The starting design is a 64-residue minibinder whose three helices are modelled against a coenzyme Q-binding protein COQ10 START domain-containing protein from Dermatophilaceae.

Target: MAVTLIRIVGARPPAVWAAVCDFAAHAHAMPRTTIWCDAGAPGVDWRFVARRRVGPLRVDDTMRITYWSPLGEGDEPESGHFELVREGPQLAGWAQIAVEPGPTRSSTRLTWREEVTSARLPLLTRPRVLRRAADVATARFFDHAIDHFSAAARSIEAGR

Starting design: MTLEEFIEFLEESIPILGAPARHLAKSPDLNSPEAQEIIDALREFGDENGVDIQDVLDMIRRSR

Predicted structure:
Amino acid sequence: MAVTLIRIVGARPPAVWAAVCDFAAHAHAMPRTTIWCDAGAPGVDWRFVARRRVGPLRVDDTMRITYWSPLGEGDEPESGHFELVREGPQLAGWAQIAVEPGPTRSSTRLTWREEVTSARLPLLTRPRVLRRAADVATARFFDHAIDHFSAAARSIEAGR
Amino acid sequence: MTLEEFIEFLEESIPILGAPARHLAKSPDLNSPEAQEIIDALREFGDENGVDIQDVLDMIRRSR
């Protein structure tokens, strides 16, 4: 089941977009994580890999952008939107991220929709307690990530 | 590596496995179909990483 988080961030859309799209910097939000990105600017088919490690354990989370509508382009210049899929090896799923003007000039509506499944552990994606637990864990994880992005966006704005 | 470190790593890396693992660690009944499904998934993860998760399962049994 997909998880949807909507937050009003106390920073303007360009700062929130910059924070969310600085994929290499996301490693600072997460312990034991390193990130590798494709060369060049993000866009369709651009990939990044988050590797997490503790002792002998390693998990790689490969993500590929499938839709890219950057803020500052198109009919709604203060809105930005991207989508990605997870290509494993352990995790599968998709994410949709939208940045839009908030209820005030100095705020942003950040929408994060995601469904995370397991490419290698299909039994964990079956309905029942495991699906409910995965939904709760996913929501908590992205709630923490959004707190980080919100702080980064406010820092970007304050430094201007 | 401690049981808490293992569970935290899973929660951070593979939340769909980590949250069930934490629930399993607190569960009084390891024989339920749900508990066995989680145990099987933990074994698969351990096999992928070359780690025998029996030590982890033993820690869970002792923690009750």
């Amino acid at each position: 089941m997909a998880v949807t988080l909507i937050r009003i961030v106390g920073a303007r859309p360009p700062a929130v977009w910059a924070a969310v799209c600085d994929f290499a910097a996301h490693a600072h939000a997460m312990p034991r994580t390193t990130i590798w990105c494709d060369a060049g600017a993000p866009g369709v088919d651009w990939r990044f890999v988050a590797r997490r490690r503790v002792g002998p354990l390693r998990v790689d989370d490969t993500m590929r952008i499938t839709y890219w509508s950057p803020l500052g382009e198109g009919d709604e210049p203060e809105s930005g939107h991207f989508e990605l899929v997870r290509e494993g090896p352990q995790l599968a799923g998709w994410a949709q991220i939208a940045v839009e003007p908030g209820p005030t000039r100095s705020s942003t509506r950040l929408t994060w929709r995601e469904e995370v499944t397991s490419a290698r552990l299909p039994l964990l994606t079956r309905p029942r307690v495991l699906r409910r637990a995965a939904d709760v864990a996913t929501a908590r994880f992205f709630d923490h990530a959004i707190d980080h992005f919100s702080a980064a966006a406010r820092s970007i704005e304050a430094g201007r | 590596m401690t049981l808490e470190e293992f569970i935290e790593f899973l929660e951070e890396s593979i939340p769909i496995l980590g949250a069930p693992a934490r629930h399993l660690a607190k569960s009084p009944d390891l024989n339920s179909p749900e508990a066995q499904e989680i145990i099987d998934a933990l074994r698969e993860f351990g096999d992928e990483n070359g780690v025998d998760i029996q030590d982890v399962l033993d820690m869970i049994r002792r923690s009750r």

The binder's first helix lies along the target's strands from Arg52 to Val59. Its second meets the target helix bearing Leu130 and Ala134, and its third reaches Leu57 and the stretch from Arg120 to Leu124. Every structure and every verdict on binding here is computed, not measured. Each variant is compared with the reference, the best design so far, and replacements are always in the binder.

Q: Glu12, in the first helix, forms a salt bridge with the target's Arg32 and a backbone hydrogen bond to its Arg52. Would E12Y make the binder better?

A: Probably not; predicted binding looks unchanged. The tyrosine rests against the target's Pro31 and Phe141, perhaps just repaying the lost polar bonds.

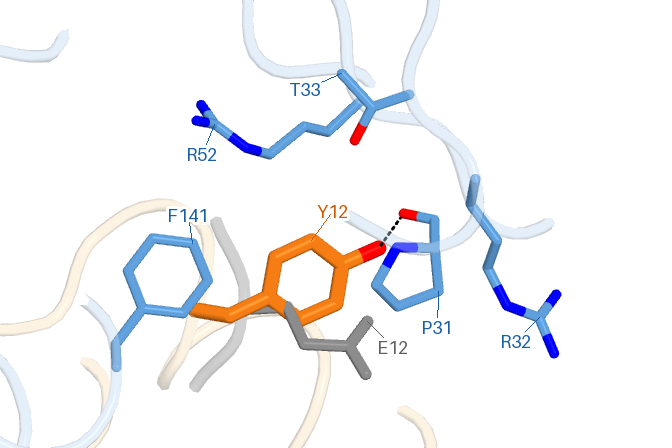
E12Y near the target's Pro31, Arg32 and Phe141, with the old side chain gray, the new one orange and target residues blue. Here and below, any dashes link polar atoms that lie close in one sampled model; the text counts only contacts that most of the models share.

Q: Leu17 in the second helix and Ala41 in the third both touch the target's Leu124. Does binding go down after L17E and A41V?

A: Yes, it is predicted to fall, and the variant cannot be placed reliably. A charge beside a leucine may be costly, or valine may crowd the site; the effects cannot be separated.

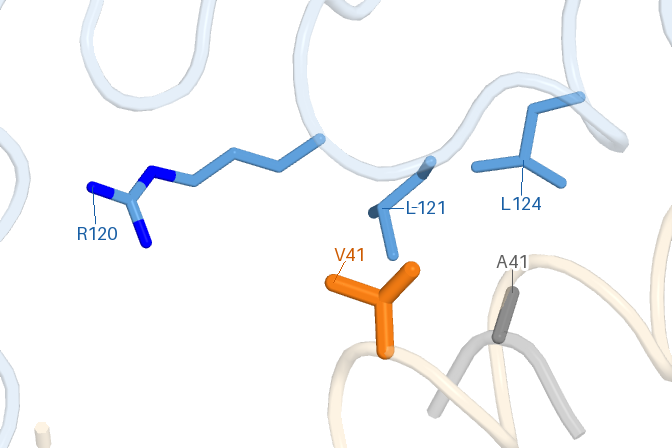
A41V, overlaid on the reference pose, near the target's Leu121 and Leu124.

Q: Glu34, in the third helix, touches the target's Val129. How does E34Q affect the bound state?

A: Its predicted stability is about the same, though the pose is uncertain. The charge here seems to matter little.

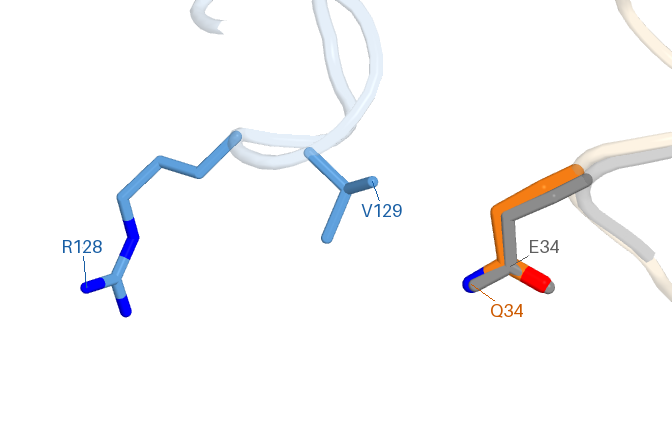
E34Q near the target's Arg128 and Val129.

Q: Phe9, in the first helix, lies across the target's Arg52 to Val54 and Leu57 to Val59, while Glu12 pairs with the target's Arg32. Tighter or looser binding after F9Y and E12I?

A: Looser, by prediction, with no dependable pose. One replacement adds a hydroxyl to a closely surrounded ring and the other removes a salt bridge, so either could be responsible.

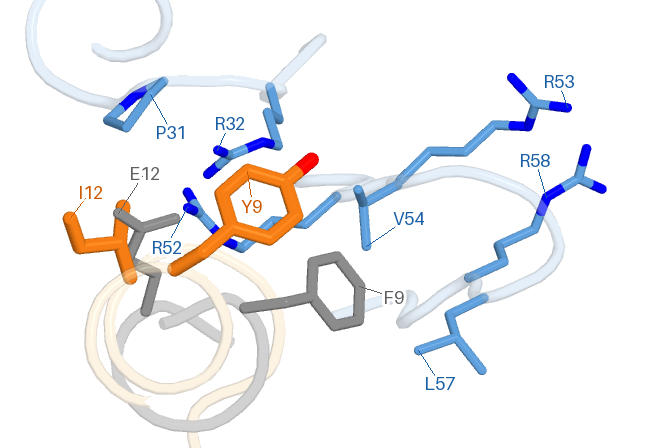
F9Y and E12I, overlaid on the reference pose, near the target's Arg32, Arg52 and Leu57.

Q: Ala19, in the second helix, touches the target's Ala133. True or false: the A19E variant and the reference bind about equally?

A: True, as modelled. The pose is too uncertain to show where the glutamate goes.

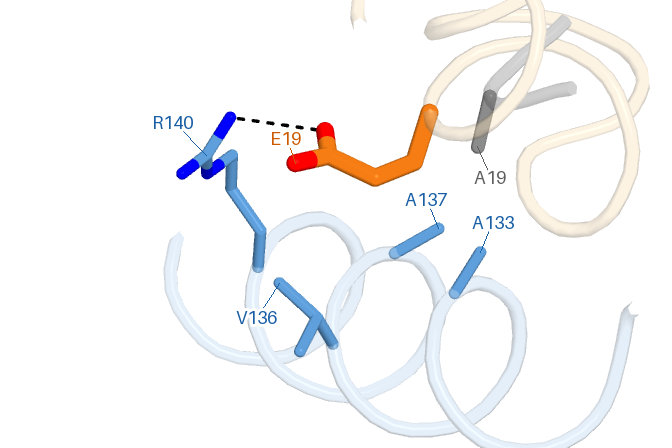
A19E near the target's Ala133, Ala137 and Arg140.

Q: With Phe9 lying across the target's strands, what does F9Y alone do to complex formation?

A: Complex formation is predicted to be disfavoured, and no trustworthy pose emerges. The hydroxyl is enough to hurt, possibly because the site offers it neither room nor a hydrogen-bond partner.

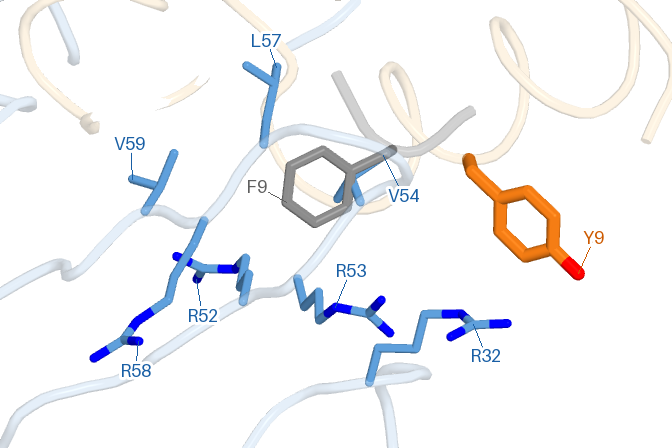
F9Y among the target's Arg52, Val54, Leu57 and Val59.

Q: Glu44, in the third helix, leans on the target's Leu121. Would E44K improve the binder?

A: Probably not; the prediction stays level. The lysine finds no lasting partner, and contacts come and go elsewhere, suggesting that this design depends little on Glu44.

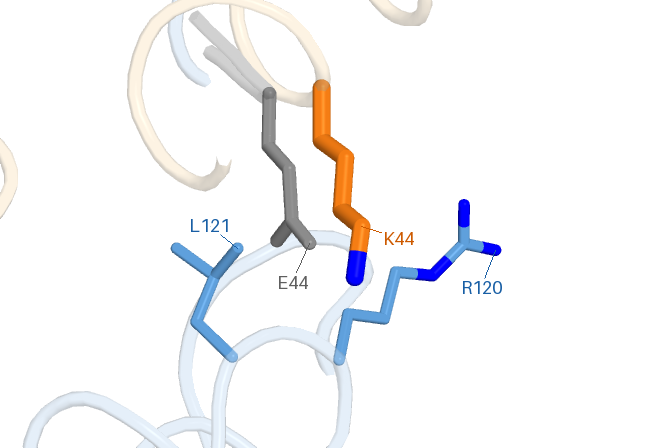
E44K near the target's Arg120 and Leu121.

Q: Gly46, in the third helix, has no consistent contact with the target. Does binding drop after G46M?

A: No, it is predicted to rise, and this variant becomes the reference. The methionine reaches the target's Leu57, adding nonpolar contact where there was no side chain. Replacing glycine may also steady the helix. Elsewhere, the binder's Glu37 gains a salt bridge to the target's Arg126.

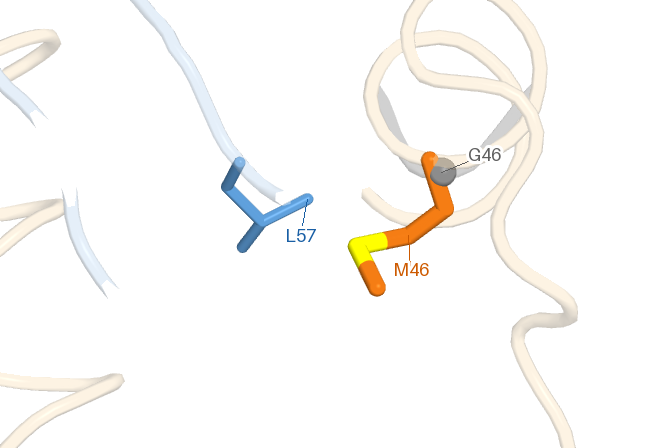
G46M beside the target's Leu57.

Q: Given that salt bridge from Glu37 in the third helix, how would you characterise the impact of E37V on the bound state?

A: It is computed to be essentially unaltered, so Glu37 stays. The valine touches the target's Leu123, and this nonpolar contact may offset the lost charge pair.

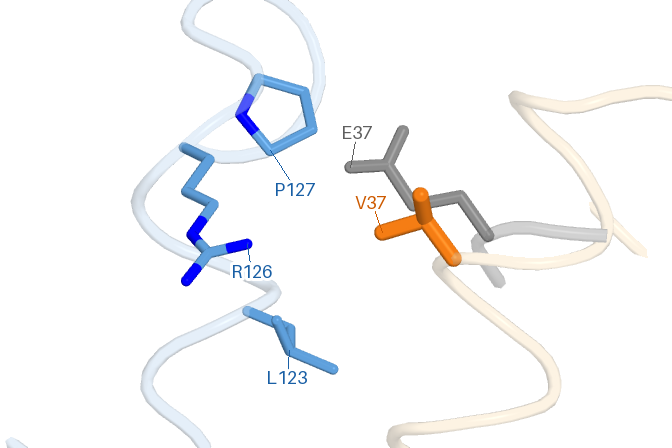
E37V near the target's Leu123 and Arg126.

Q: Pro20, in the second helix, rests on the target's Leu130. Tighter or looser after P20Y?

A: Tighter, the prediction says, and Tyr20 is carried forward. It lies against the target's Leu124, Pro127 and Leu130 and hydrogen-bonds to the backbone of Leu124. The larger ring probably covers this nonpolar patch more fully, and losing a proline may help the helix.

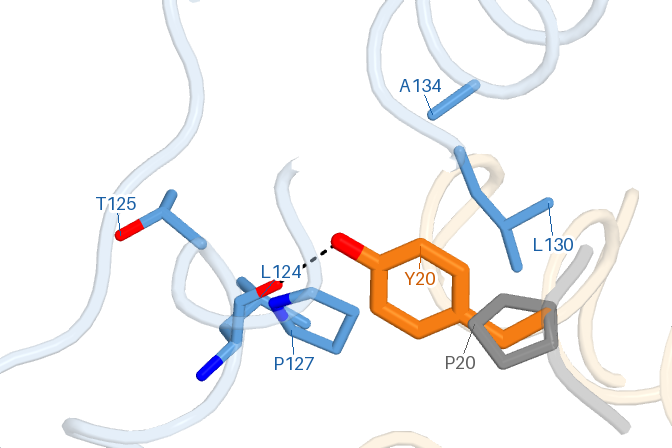
P20Y among the target's Leu124, Pro127 and Leu130.

Q: Glu12 now contacts the target's Pro31, Arg32 and Arg52. Asn49, in the third helix, touches the target's Leu57 and hydrogen-bonds to its Arg58 backbone. True or false: a variant with E12Y and N49Q binds about as well as the reference?

A: False; it is predicted to bind far better and becomes the reference. Tyr12 nestles against the target's Met30, Pro31 and His144, hydrogen-bonds to His144 and keeps the backbone bond to Arg52. Gln49 retains the asparagine's contacts, while the binder's Glu5 gains a salt bridge to the target's Arg32. E12Y alone made no clear difference in the starting design, so the gain may depend on Gln49, the intervening replacements, or both.

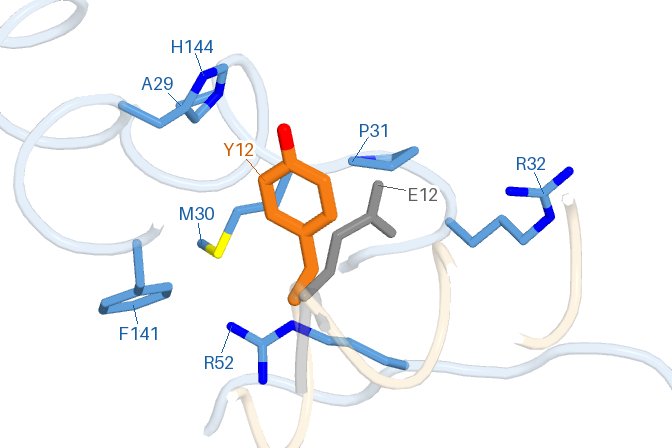
E12Y near the target's Met30, Pro31, Arg52 and His144.

Q: In the third helix, Ile38 touches the target's Leu130 and Asp40 only grazes its Leu123. What do I38W and D40E do to complex formation?

A: Complex formation is predicted to be favoured, and both join the reference. Trp38 holds no stable target contact and Glu40 still only brushes Leu123, so their contacts do not explain the gain. It may be indirect: the binder's Glu48 now lies against the target's Arg120 and Leu121, although Tyr20 loses its hydrogen bond.

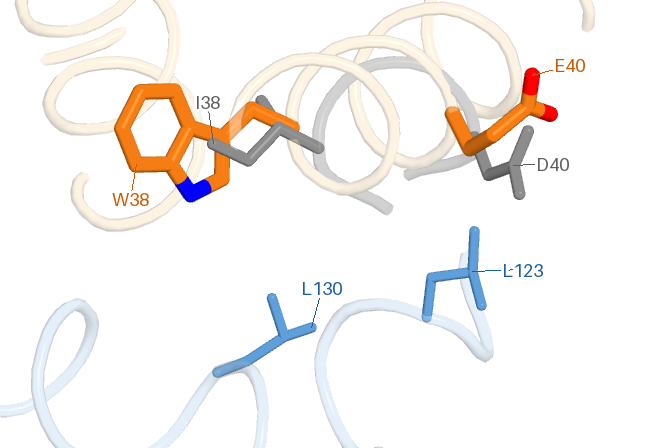
I38W and D40E near the target's Leu123 and Leu130.

Q: Phe9 covers the target's strands, and Phe45 in the third helix touches the target's Leu57, Val59 and Leu121. Would F9N with F45T make a better binder?

A: Probably not; predicted binding looks far worse, with no credible pose. Small polar side chains likely leave this nonpolar surface poorly covered, though the share of each replacement is unknown.

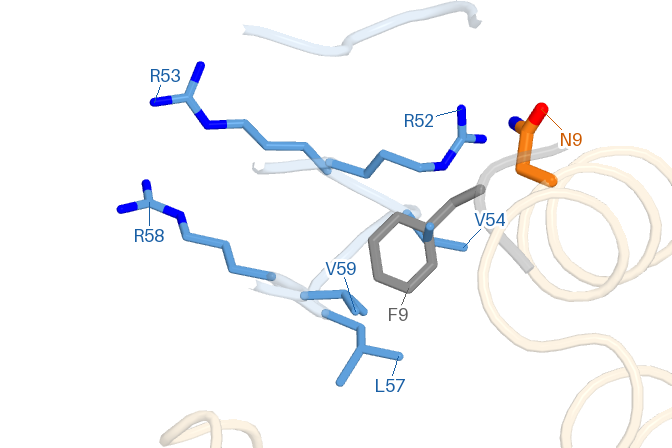
F9N among the target's Arg52, Val54, Leu57 and Val59.

Q: Tyr20 touches the target's Leu130 and Ala133, and Gln49 contacts the target's Leu57 and Arg58 backbone. Does binding go down after Y20M and Q49R?

A: Yes, steeply in the prediction, and the pose moves. Met20 touches the target's Leu124 and Leu130. Arg49 keeps Leu57 but loses the backbone bond, and the binder's Tyr12 loses its hydrogen bonds too. Losing the ring or adding positive charge near the target's arginines could each contribute.

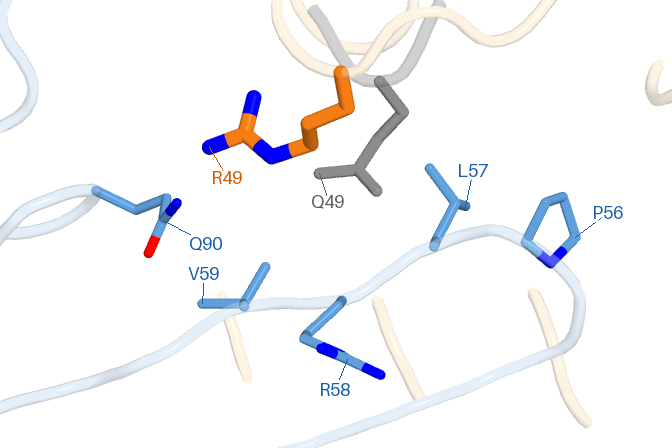
Q49R near the target's Leu57, Arg58 and Gln90.

Q: Glu8, in the first helix, forms a salt bridge with the target's Arg32. Glu44 now lies along the target's Leu121 to Leu123, hydrogen-bonding to the Leu123 backbone. How do E8D and E44F affect the bound state?

A: It is predicted to be strongly destabilised. Asp8 has no lasting contact, perhaps being too short. Phe44 touches the target's Arg120 and Leu121, but its ring cannot make the hydrogen bond. The binder's Tyr12 also loses its hydrogen bonds. Neither replacement can be singled out.

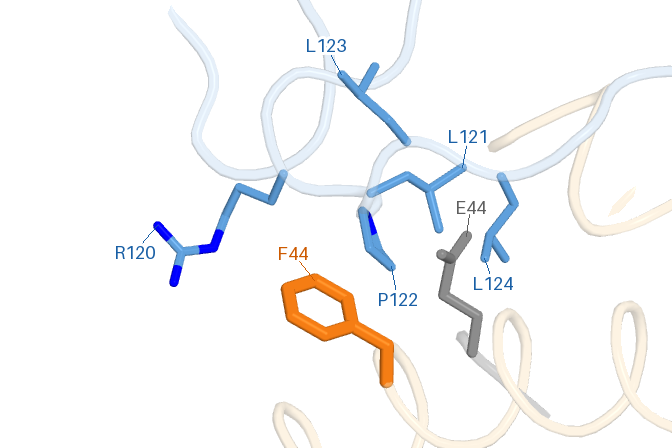
E44F near the target's Arg120, Leu121 and Leu123.

Q: Met1, at the binder's tip, touches the target's Val54. Tighter or looser after M1L?

A: Looser, as computed. Leucine touches the same valine, so the local contact does not explain it. Elsewhere, the salt bridge from the binder's Glu8 to the target's Arg32 disappears.

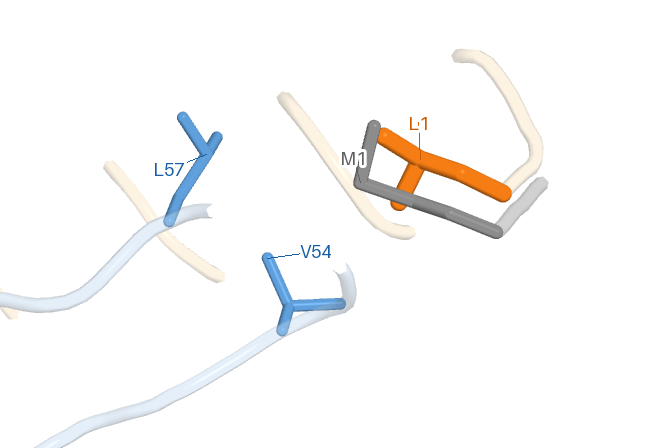
M1L near the target's Val54 and Leu57.

Q: Tyr12 contacts the target's Met30, Pro31, Arg52 and His144, and Ile14, in the loop after the first helix, touches the target's Leu91 and Leu124. True or false: a variant with Y12I and I14V binds about as well as the reference?

A: False; it is predicted to bind far worse. Ile12 touches the target's Met30, Pro31 and Arg52 but loses His144 and both hydrogen bonds. Val14 keeps its partners. That points toward position 12, although the smaller valine may contribute.

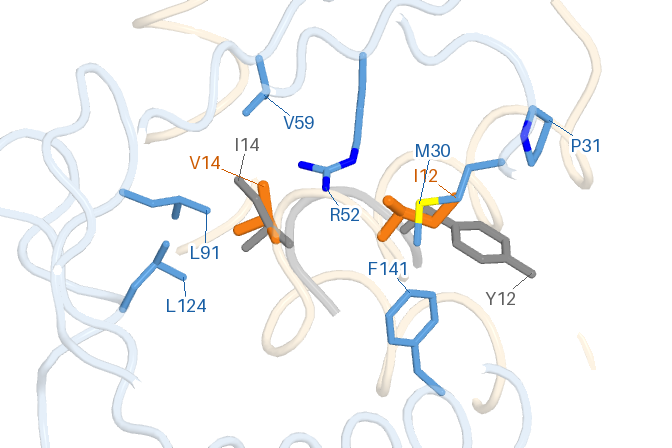
Y12I and I14V near the target's Met30, Pro31, Leu91 and Leu124.

The best design carries G46M, P20Y, E12Y, N49Q, I38W and D40E. It is predicted to bind far better than the starting design, with a confidently modelled interface.

Final design: MTLEEFIEFLEYSIPILGAYARHLAKSPDLNSPEAQEWIEALREFMDEQGVDIQDVLDMIRRSR

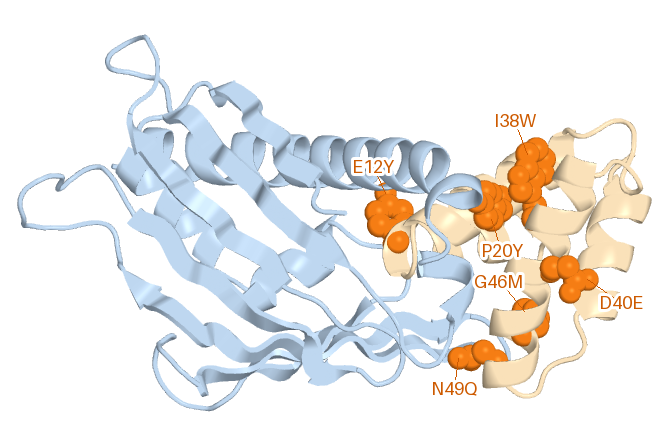
The final complex, with the target pale blue, the binder pale orange and side chains that differ from the start as orange spheres.

The predictions favour nonpolar cover over the target's Leu57 and Val59, supplied by the binder's Phe9, Phe45 and Met46. They also favour the binder's Tyr20 beside the target's Leu130, with Ile14, Ile16 and Leu17 gathered around the target's Leu124. Met1 does better than leucine, and Trp38 with Glu40 helps for unclear reasons.

The favoured polar contacts, whose evidence comes from paired replacements, join the binder's Tyr12 to the target's His144, Gln49 to its Arg58 backbone, Glu44 to its Leu123 backbone and Glu8 to its Arg32. Binder positions 19, 34 and 37 appear tolerant of the replacements tried.

The predictions argue against even an added hydroxyl at binder position 9. More tentatively, they discourage a small polar residue at 45, a charge at 17, arginine at 49, isoleucine at 12, and the combination of Asp8 with Phe44.